Q: How does a nanobody grip a site where acidic side chains, arginines, small polar residues and a few leucines lie side by side? The target is 7,8-dihydroneopterin aldolase from Leptonema illini.

Target: MADRILIRDLRLRCLIGIHPEERETAQELRIHLTLFTDIRKAAASDFIGDAVDYQKVTEHILDFTETSSRLLLETLIEDMARMILVNFSAVEALQLRVEKPAALPLARFAGIEIERSRADFGI

Starting nanobody: QVQLVESGGGLVQVGGSLRLSCVVSGSIPFKYPVGWYRQAPGKRREMVADIDNPGHTNYAGSVKGRFTISRDNAKKTSYLQMNNVKPEDTGVYYCRLLAKRVYWGQGTQVTVSS

The predicted pose of the binder on its target:
């Protein structure tokens, strides 16, 4: 049974979508992330180097969204999951949801939620 | 301050080639998506191509296969290679940087002559 590190309702701006106006202006995305890992080494040592640093995870996600011009949310979320697992080796798996609040006029959001392990990316 | 300067525009014959450059200067990291837009007289500005930092590219259908966008992060420069140009490619070409705010260049004129 793996411990969980939670990042909820992370709000970032990202260029996403296929419509002409979407190519010109970044949109708000809402990101919900659960990282599956073992926290016991950090708990015993009280050393940040033994932890999954969730501030660093957030910084990587911000850089990812600020530098992306991907069209599809499917591509964005898959590449974001890969980026997190590649850069944070102590994370065995994650659950990631990306919500696009402006996608549908009659809905609160459209979004994609995935679950990925390191094995899903061959790492 | 952030400044975008386009260059390389001019007169080009139908079927010819032209390469546009956009140099970004100022105290800003060159890691944000870059876009090229164009505006013909009496028409709205339209997207031509964009490119993100990893190099993922998108093109308007009217230029796909003829134009190639690229970036050189070390030089803080984006290029738009225009091949097999057509009369409808005539217009002012603008570089755009989508950072925390949007930055536009002054534009460079491209005129396709028959």
């Amino acid at each position: 049974m793996a411990d969980r590190i939670l990042i909820r309702d992370l709000r970032l701006r990202c260029l996403i979508g296929i419509h002409p106006e979407e190519r010109e202006t970044a949109q708000e995305l809402r990101i919900h992330l659960t990282l599956f890992t073992d926290i016991r080494k950090a708990a015993a040592s009280d050393f940040i180097g033994d932890a999954v640093d969730y501030q660093k995870v957030t910084e990587h996600i911000l850089d990812f969204t600020e530098t992306s011009s991907r069209l599809l949310l499917e591509t964005l979320i898959e590449d974001m999951a890969r980026m997190i697992l590649v850069n944070f080796s102590a994370v065995e798996a994650l659950q990631l949801r990306v919500e696009k609040p402006a996608a549908l006029p009659l809905a609160r959001f459209a979004g994609i939620e995935i679950e990925r392990s390191r094995a899903d990316f061959g790492i | 301050q952030v400044q975008l300067v386009e260059s390389g525009g001019g007169l080009v014959q139908v079927g010819g080639s032209l390469r546009l450059s956009c140099v970004v200067s100022g105290s800003i990291p060159f890691k944000y998506p870059v876009g090229w837009y164009r505006q013909a007289p009496g028409k709205r500005r339209e997207m031509v191509a964009d490119i993100d930092n990893p190099g993922h590219t998108n093109y308007a259908g009217s230029v796909k296969g003829r134009f190639t966008i690229s970036r050189d992060n070390a030089k803080k420069t984006s290029y738009l290679q225009m091949n097999n140009v057509k009369p409808e490619d005539t217009g002012v070409y603008y570089c755009r940087l989508l950072a925390k705010r949007v930055y536009w260049g002054q534009g460079t004129q491209v005129t396709v002559s028959s």

A: It has to match charge and shape locally, since burying a polar group without a partner is costly. In the starting model, CDR1 meets the target's helical Asp63, Glu66 and Thr67, CDR2 follows its loop from Ser68 to Leu71 and reaches its Arg23, and CDR3 lies near its Leu15 and Glu24. Numbering is sequential along each chain, with no antibody scheme. The structures here are computed, so every effect on binding is a prediction too.

Q: Does K100R do anything to binding at all?

A: Yes, it is predicted to weaken it. The binder's Lys100, in CDR3, only grazes target Glu66, whereas arginine forms a salt bridge with it. That contact doesn't explain the decline. The starting design remains the incumbent, the best so far, on which each mutant is built.

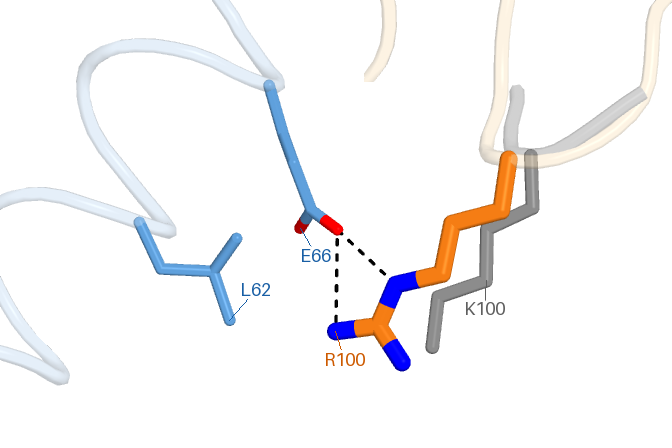
K100R near target Leu62 and Glu66, with the old side chain gray, the new one orange and target residues blue. In every panel, a dashed line is a polar contact in that particular model; the discussion ignores those that don't recur across predictions.

Q: What do N53G, H56F and N58Y together do to affinity?

A: They sharply reduce predicted affinity. In the incumbent's CDR2, Asn53 shares a backbone hydrogen bond with target Thr67, His56 rests against target Arg70, and Asn58 bonds to the target's Ser69 backbone and touches its Leu71. The mutant has no reliable bound structure, and no single mutation can be blamed.

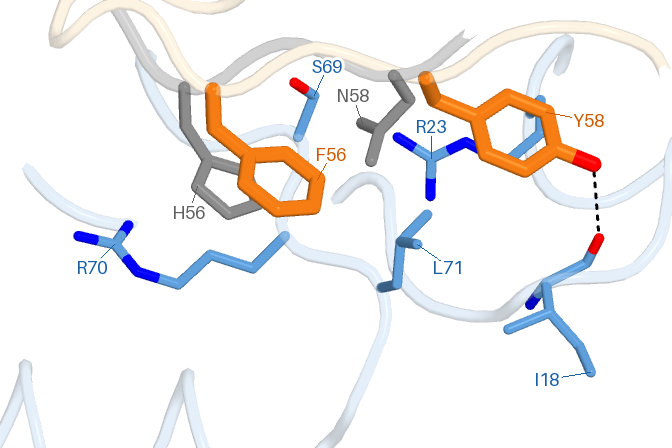
N58Y and H56F with target Arg23, Ser69, Arg70 and Leu71.

Q: Would I regret ordering a mutant with Y32N, D50L and N58V?

A: Probably; modelled binding gets much worse. The binder gives up the ring that lies against target Glu66, the carboxylate that pairs with target Arg23 and the amide that bonds to target Ser69. Any of these losses could matter, and the new side chains cannot be placed with confidence.

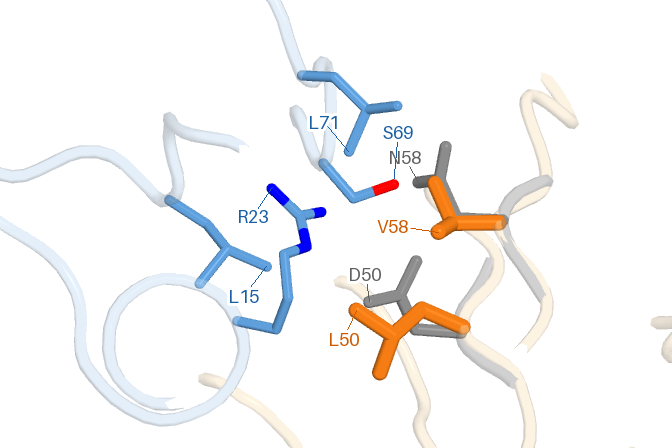
D50L and N58V overlaid on the earlier pose, with target Arg23, Ser69 and Leu71.

Q: True or false: compared with the incumbent, Y32I, D50Y and D52E change binding very little.

A: False; predicted binding deteriorates badly. Besides the binder's contacts with target Glu66 and Arg23, this mutant alters its Asp52, which nestles against target Ser68 and Ser69 and hydrogen-bonds to the latter. No dependable complex emerges to show which change matters most.

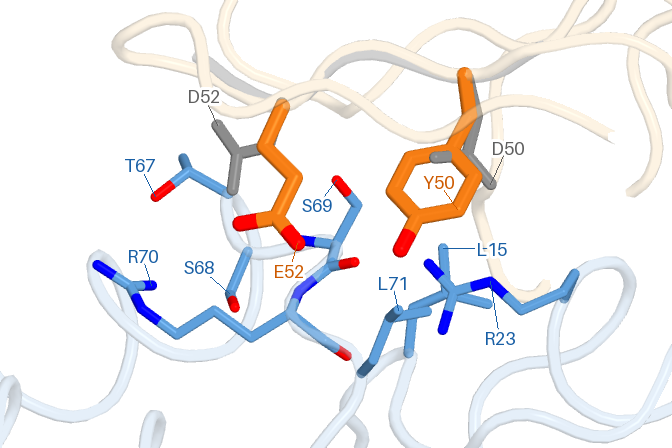
D52E and D50Y overlaid on the earlier pose, with target Arg23, Ser68, Ser69 and Arg70.

Q: In which direction does P54F shift affinity?

A: Neither; predicted affinity is about the same. The binder's Pro54, in CDR2, just brushes target Thr67, while phenylalanine lies against the target's Phe64, Thr67, Ser68 and Arg70. Meanwhile the salt bridge to target Glu66 passes from binder Lys31 to Lys100, and binder Leu98 leaves target Ala26. The extra packing brings no net benefit, so proline stays.

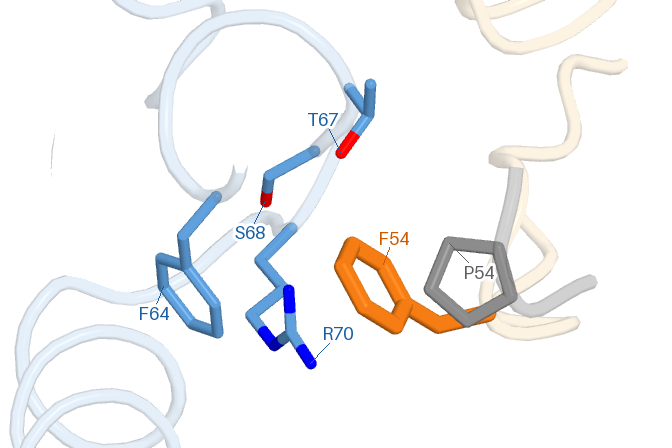
P54F with target Phe64, Thr67, Ser68 and Arg70.

Q: True or false: D50T would cost the binder some binding.

A: True, and the predicted loss is large. The binder's Asp50, in CDR2, forms a salt bridge with target Arg23. Threonine is small and polar too, but uncharged, and the mutant finds no convincing fit. As the only mutation here, it suggests that the charge pair anchors the interface.

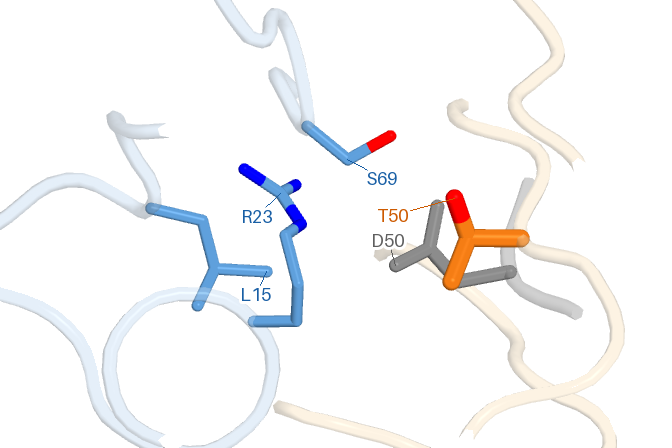
D50T with target Leu15, Arg23 and Ser69.

Q: Does I51V do anything to binding?

A: Not really, it is computed to be roughly neutral. Isoleucine and valine at this CDR2 position both scarcely reach target Ser69. The binder's neighbouring Asp52 gains a salt bridge with target Arg70, without clear benefit, and the incumbent stands.

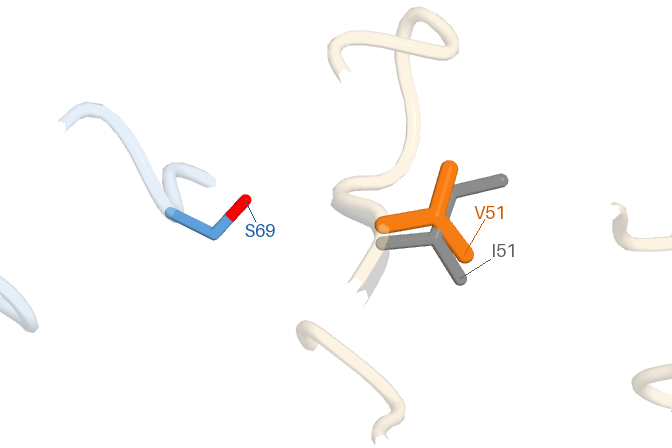
I51V beside target Ser69.

Q: What does D52E alone do to affinity?

A: It greatly reduces predicted affinity. The binder's Asp52 fits against target Ser68 and Ser69 and bonds to the Ser69 backbone. Glutamate keeps the charge but adds a methylene, and the bound arrangement becomes uncertain. This loop probably requires aspartate's shorter reach.

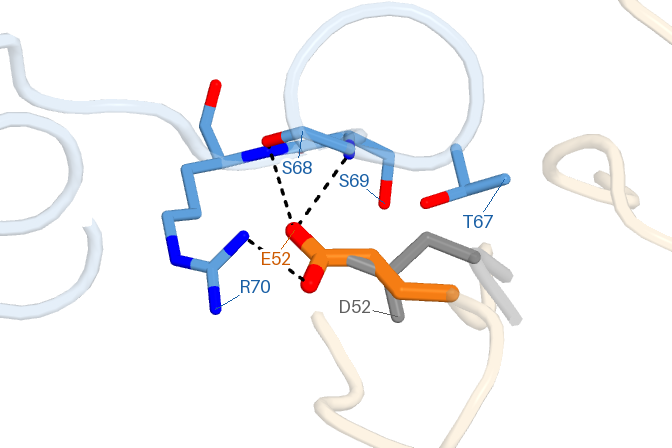
D52E with target Thr67, Ser68, Ser69 and Arg70.

Q: Is K31G with D50V and L98P something I'd regret ordering?

A: Probably; expected binding is far worse. The binder loses the Lys31 charge facing target Asp63 and Glu66, the Asp50 charge facing target Arg23, and the leucine covering target Leu15 and Ala26. No trustworthy structure results. Losing Asp50 might be enough, though proline could also distort CDR3.

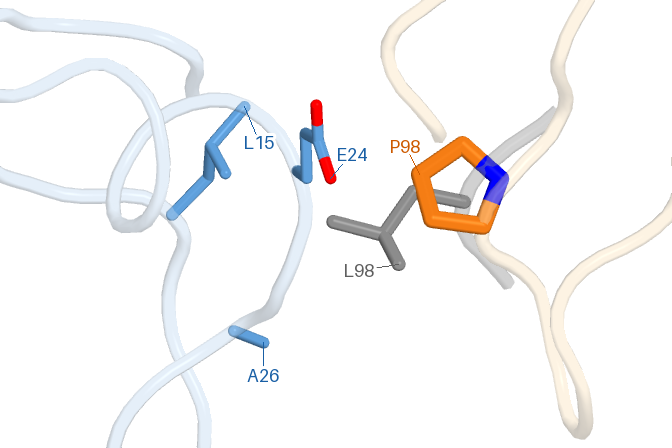
L98P overlaid on the earlier pose, with target Leu15, Glu24 and Ala26.

Q: True or false: D50R changes binding very little.

A: False; modelled binding deteriorates severely. A positive side chain replaces the binder's negative partner for target Arg23, and the mutant cannot be positioned reliably. Repulsion is plausible, but neutral threonine also fares badly, so the missing carboxylate is the simpler inference.

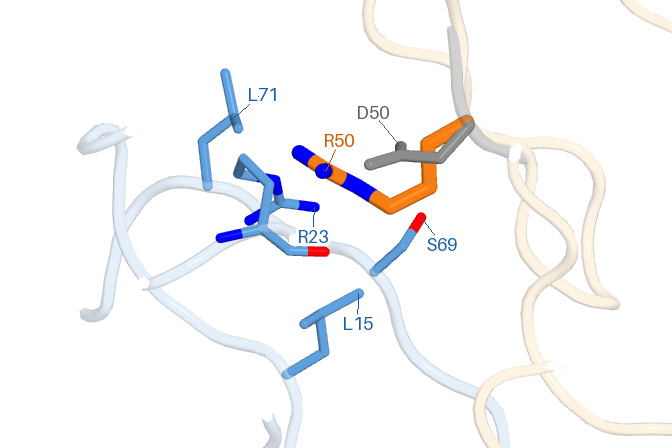
D50R overlaid on the earlier pose, with target Leu15, Arg23, Ser69 and Leu71.

Q: Which way do K31R, N53G and N58Y together shift affinity?

A: Upward; predicted affinity rises a great deal, and this mutant becomes the incumbent. In CDR1, Arg31 keeps lysine's salt bridge to target Asp63 and its contact with target Thr67, while binder Lys100 takes over the bridge to target Glu66. Binder Gly53 gives up asparagine's packing against Thr67 but retains the backbone hydrogen bond, which needs no side chain. Binder Tyr58 drops the bond to target Ser69 and lies against target Arg23 as well as Leu71, surfaces that suit an aromatic ring. Elsewhere, binder Tyr37 loses its bond to the Arg23 backbone, and binder Leu98 leaves target Ala26.

No mutation can take sole credit. N53G and N58Y also appear in the poor mutant containing H56F, which casts suspicion on H56F, although K31R differs between them too.

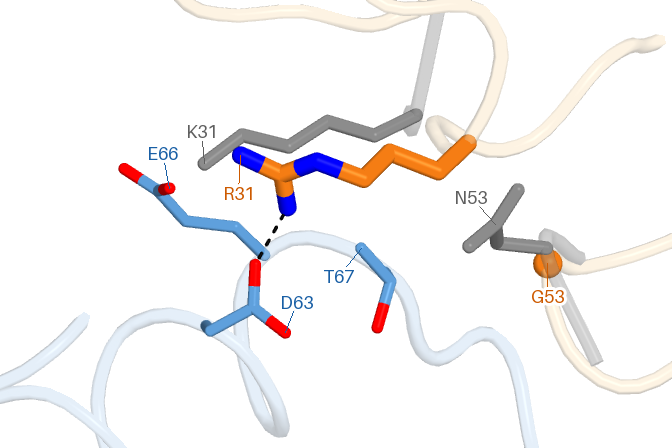
K31R and N53G with target Asp63, Glu66 and Thr67.

Q: True or false: D50F, G53N and R96S would cost this incumbent some binding.

A: True, much of the predicted binding is lost. The binder sheds its charge pair with target Arg23 and the CDR3 arginine that bonds to the backbone of target Glu24, while position 53 reverts to asparagine beside target Thr67. The new contacts are unclear, but the result fits the other Asp50 replacements.

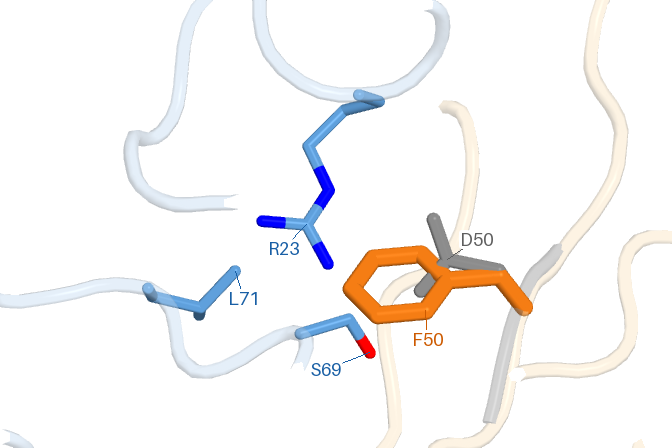
D50F overlaid on the earlier pose, with target Arg23, Ser69 and Leu71.

Q: Does I51G do anything to binding at all?

A: Yes, it is predicted to weaken it greatly. Binder Ile51 hardly meets target Ser69, so direct contact doesn't explain why the mutant lacks a credible fit. Since valine is tolerated, a branched hydrophobic side chain probably supports the shape of CDR2 between Asp50 and Asp52.

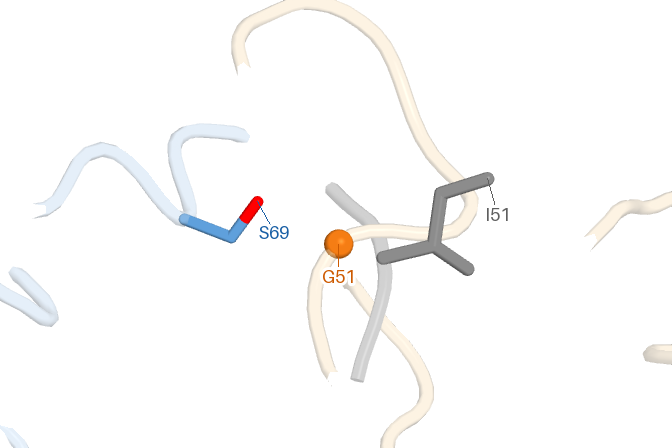
I51G beside target Ser69.

Q: What do R31N, I51N and Y58P do to affinity?

A: They reduce computed affinity steeply. The binder loses its charge opposite target Asp63, the presumed hydrophobic support at position 51, and the ring against target Arg23 and Leu71. The mutant's placement is uncertain, and these effects cannot be separated.

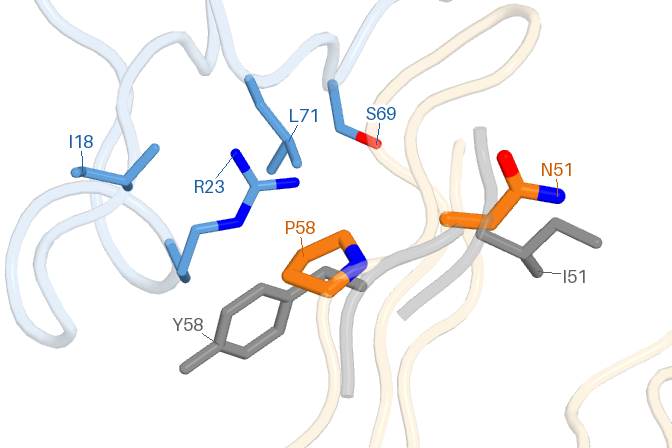
Y58P and I51N overlaid on the earlier pose, with target Ile18, Arg23, Ser69 and Leu71.

Q: Would I regret ordering L98N?

A: No, it improves predicted binding, and the mutation is carried forward. In CDR3, leucine and asparagine both rest against target Leu15, so the contacts don't explain the gain. A polar amide may be better suited to a spot near target Glu24, but no new hydrogen bond appears.

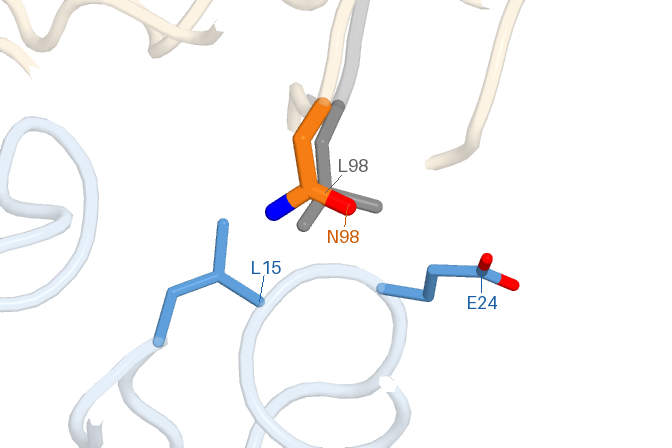
L98N with target Leu15 and Glu24.

Q: True or false: on this incumbent, K100R changes binding very little.

A: True, according to the prediction. Binder Lys100 already forms a salt bridge with target Glu66; arginine keeps it and adds some packing, to no clear advantage. Lysine stays. The same mutation is unfavorable in the starting design, so its effect seems to depend on the surrounding sequence.

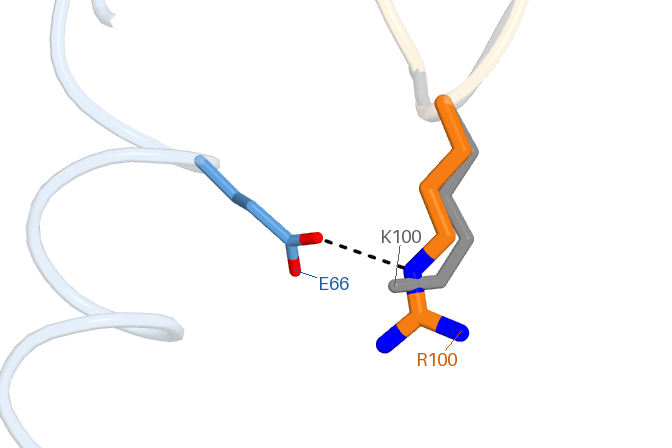
K100R beside target Glu66.

Q: In which direction do Y32R, P33T and D52R shift affinity?

A: Downward; predicted affinity drops a long way. In the incumbent, Tyr32 touches target Glu66, Pro33 sits against target Leu15, Thr67 and Ser69, and Asp52 now pairs with target Arg70 besides holding the serines. Arginine at 52 would put like charges together, but without a reliable complex that is only one possible cause.

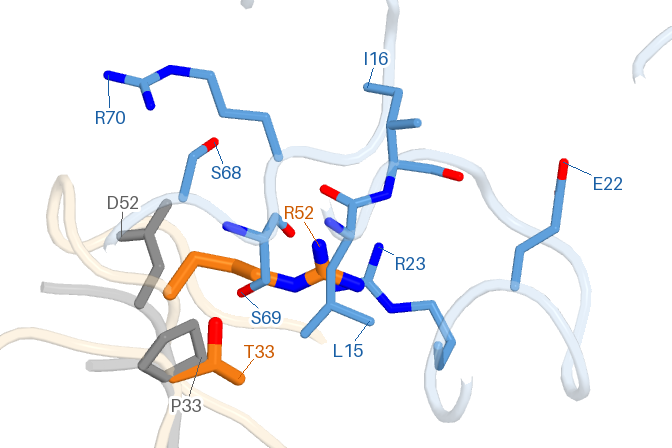
D52R and P33T overlaid on the earlier pose, with target Leu15, Ser68, Ser69 and Arg70.

Q: True or false: G53F would cost the binder some binding.

A: False; predicted binding is retained at about the same level. Phenylalanine makes the same backbone hydrogen bond to target Thr67 as glycine, and the backbone of binder Asp52 gains a bond to target Ser69. Position 53 appears to work mainly through its main chain. Glycine stays.

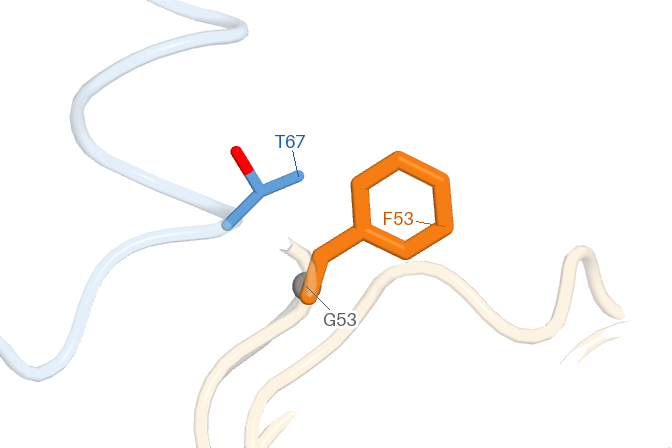
G53F beside target Thr67.

Q: Which design is best overall?

A: The one carrying K31R, N53G, N58Y and L98N. It is predicted to bind far better than the start, with a confidently modelled interface.

Its sequence: QVQLVESGGGLVQVGGSLRLSCVVSGSIPFRYPVGWYRQAPGKRREMVADIDGPGHTYYAGSVKGRFTISRDNAKKTSYLQMNNVKPEDTGVYYCRLNAKRVYWGQGTQVTVSS

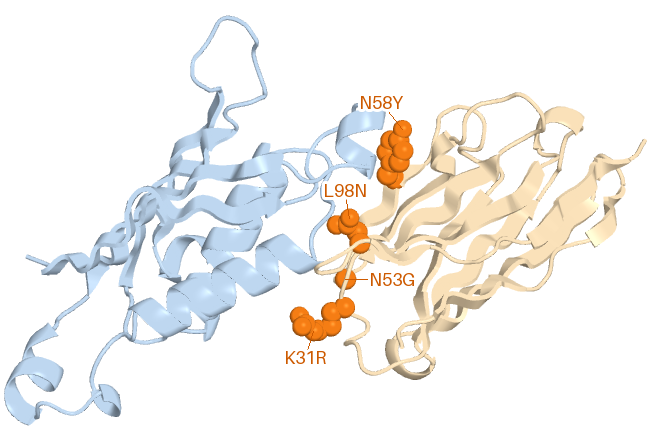
The final complex, with the target pale blue, the binder pale orange and side chains that differ from the start as orange spheres.

Q: So what does this target want from a binder?

A: The predictions favor short acidic side chains in CDR2: Asp50 opposite target Arg23, and Asp52 against target Ser68, Ser69 and Arg70, with isoleucine or valine between them. They favor positive partners for the target's acidic helix, with binder Arg31 facing Asp63 and binder Lys100 facing Glu66.

Around these, the best design sets Gly53 against the backbone of target Thr67 and Tyr58 against target Arg23 and Leu71, though their benefit appears only as a set with Arg31. Asparagine is preferred to leucine at binder position 98, beside target Leu15. The binder's Tyr32, Pro33, His56 and Arg96 are sensible to keep, but none is changed alone.

The predictions argue against replacing the binder's Asp50, lengthening its Asp52 or stripping the side chain from position 51. Phenylalanine at 53 or 54 and arginine at 100 bring no expected gain, so added bulk or an added contact is not enough reason to keep a mutation.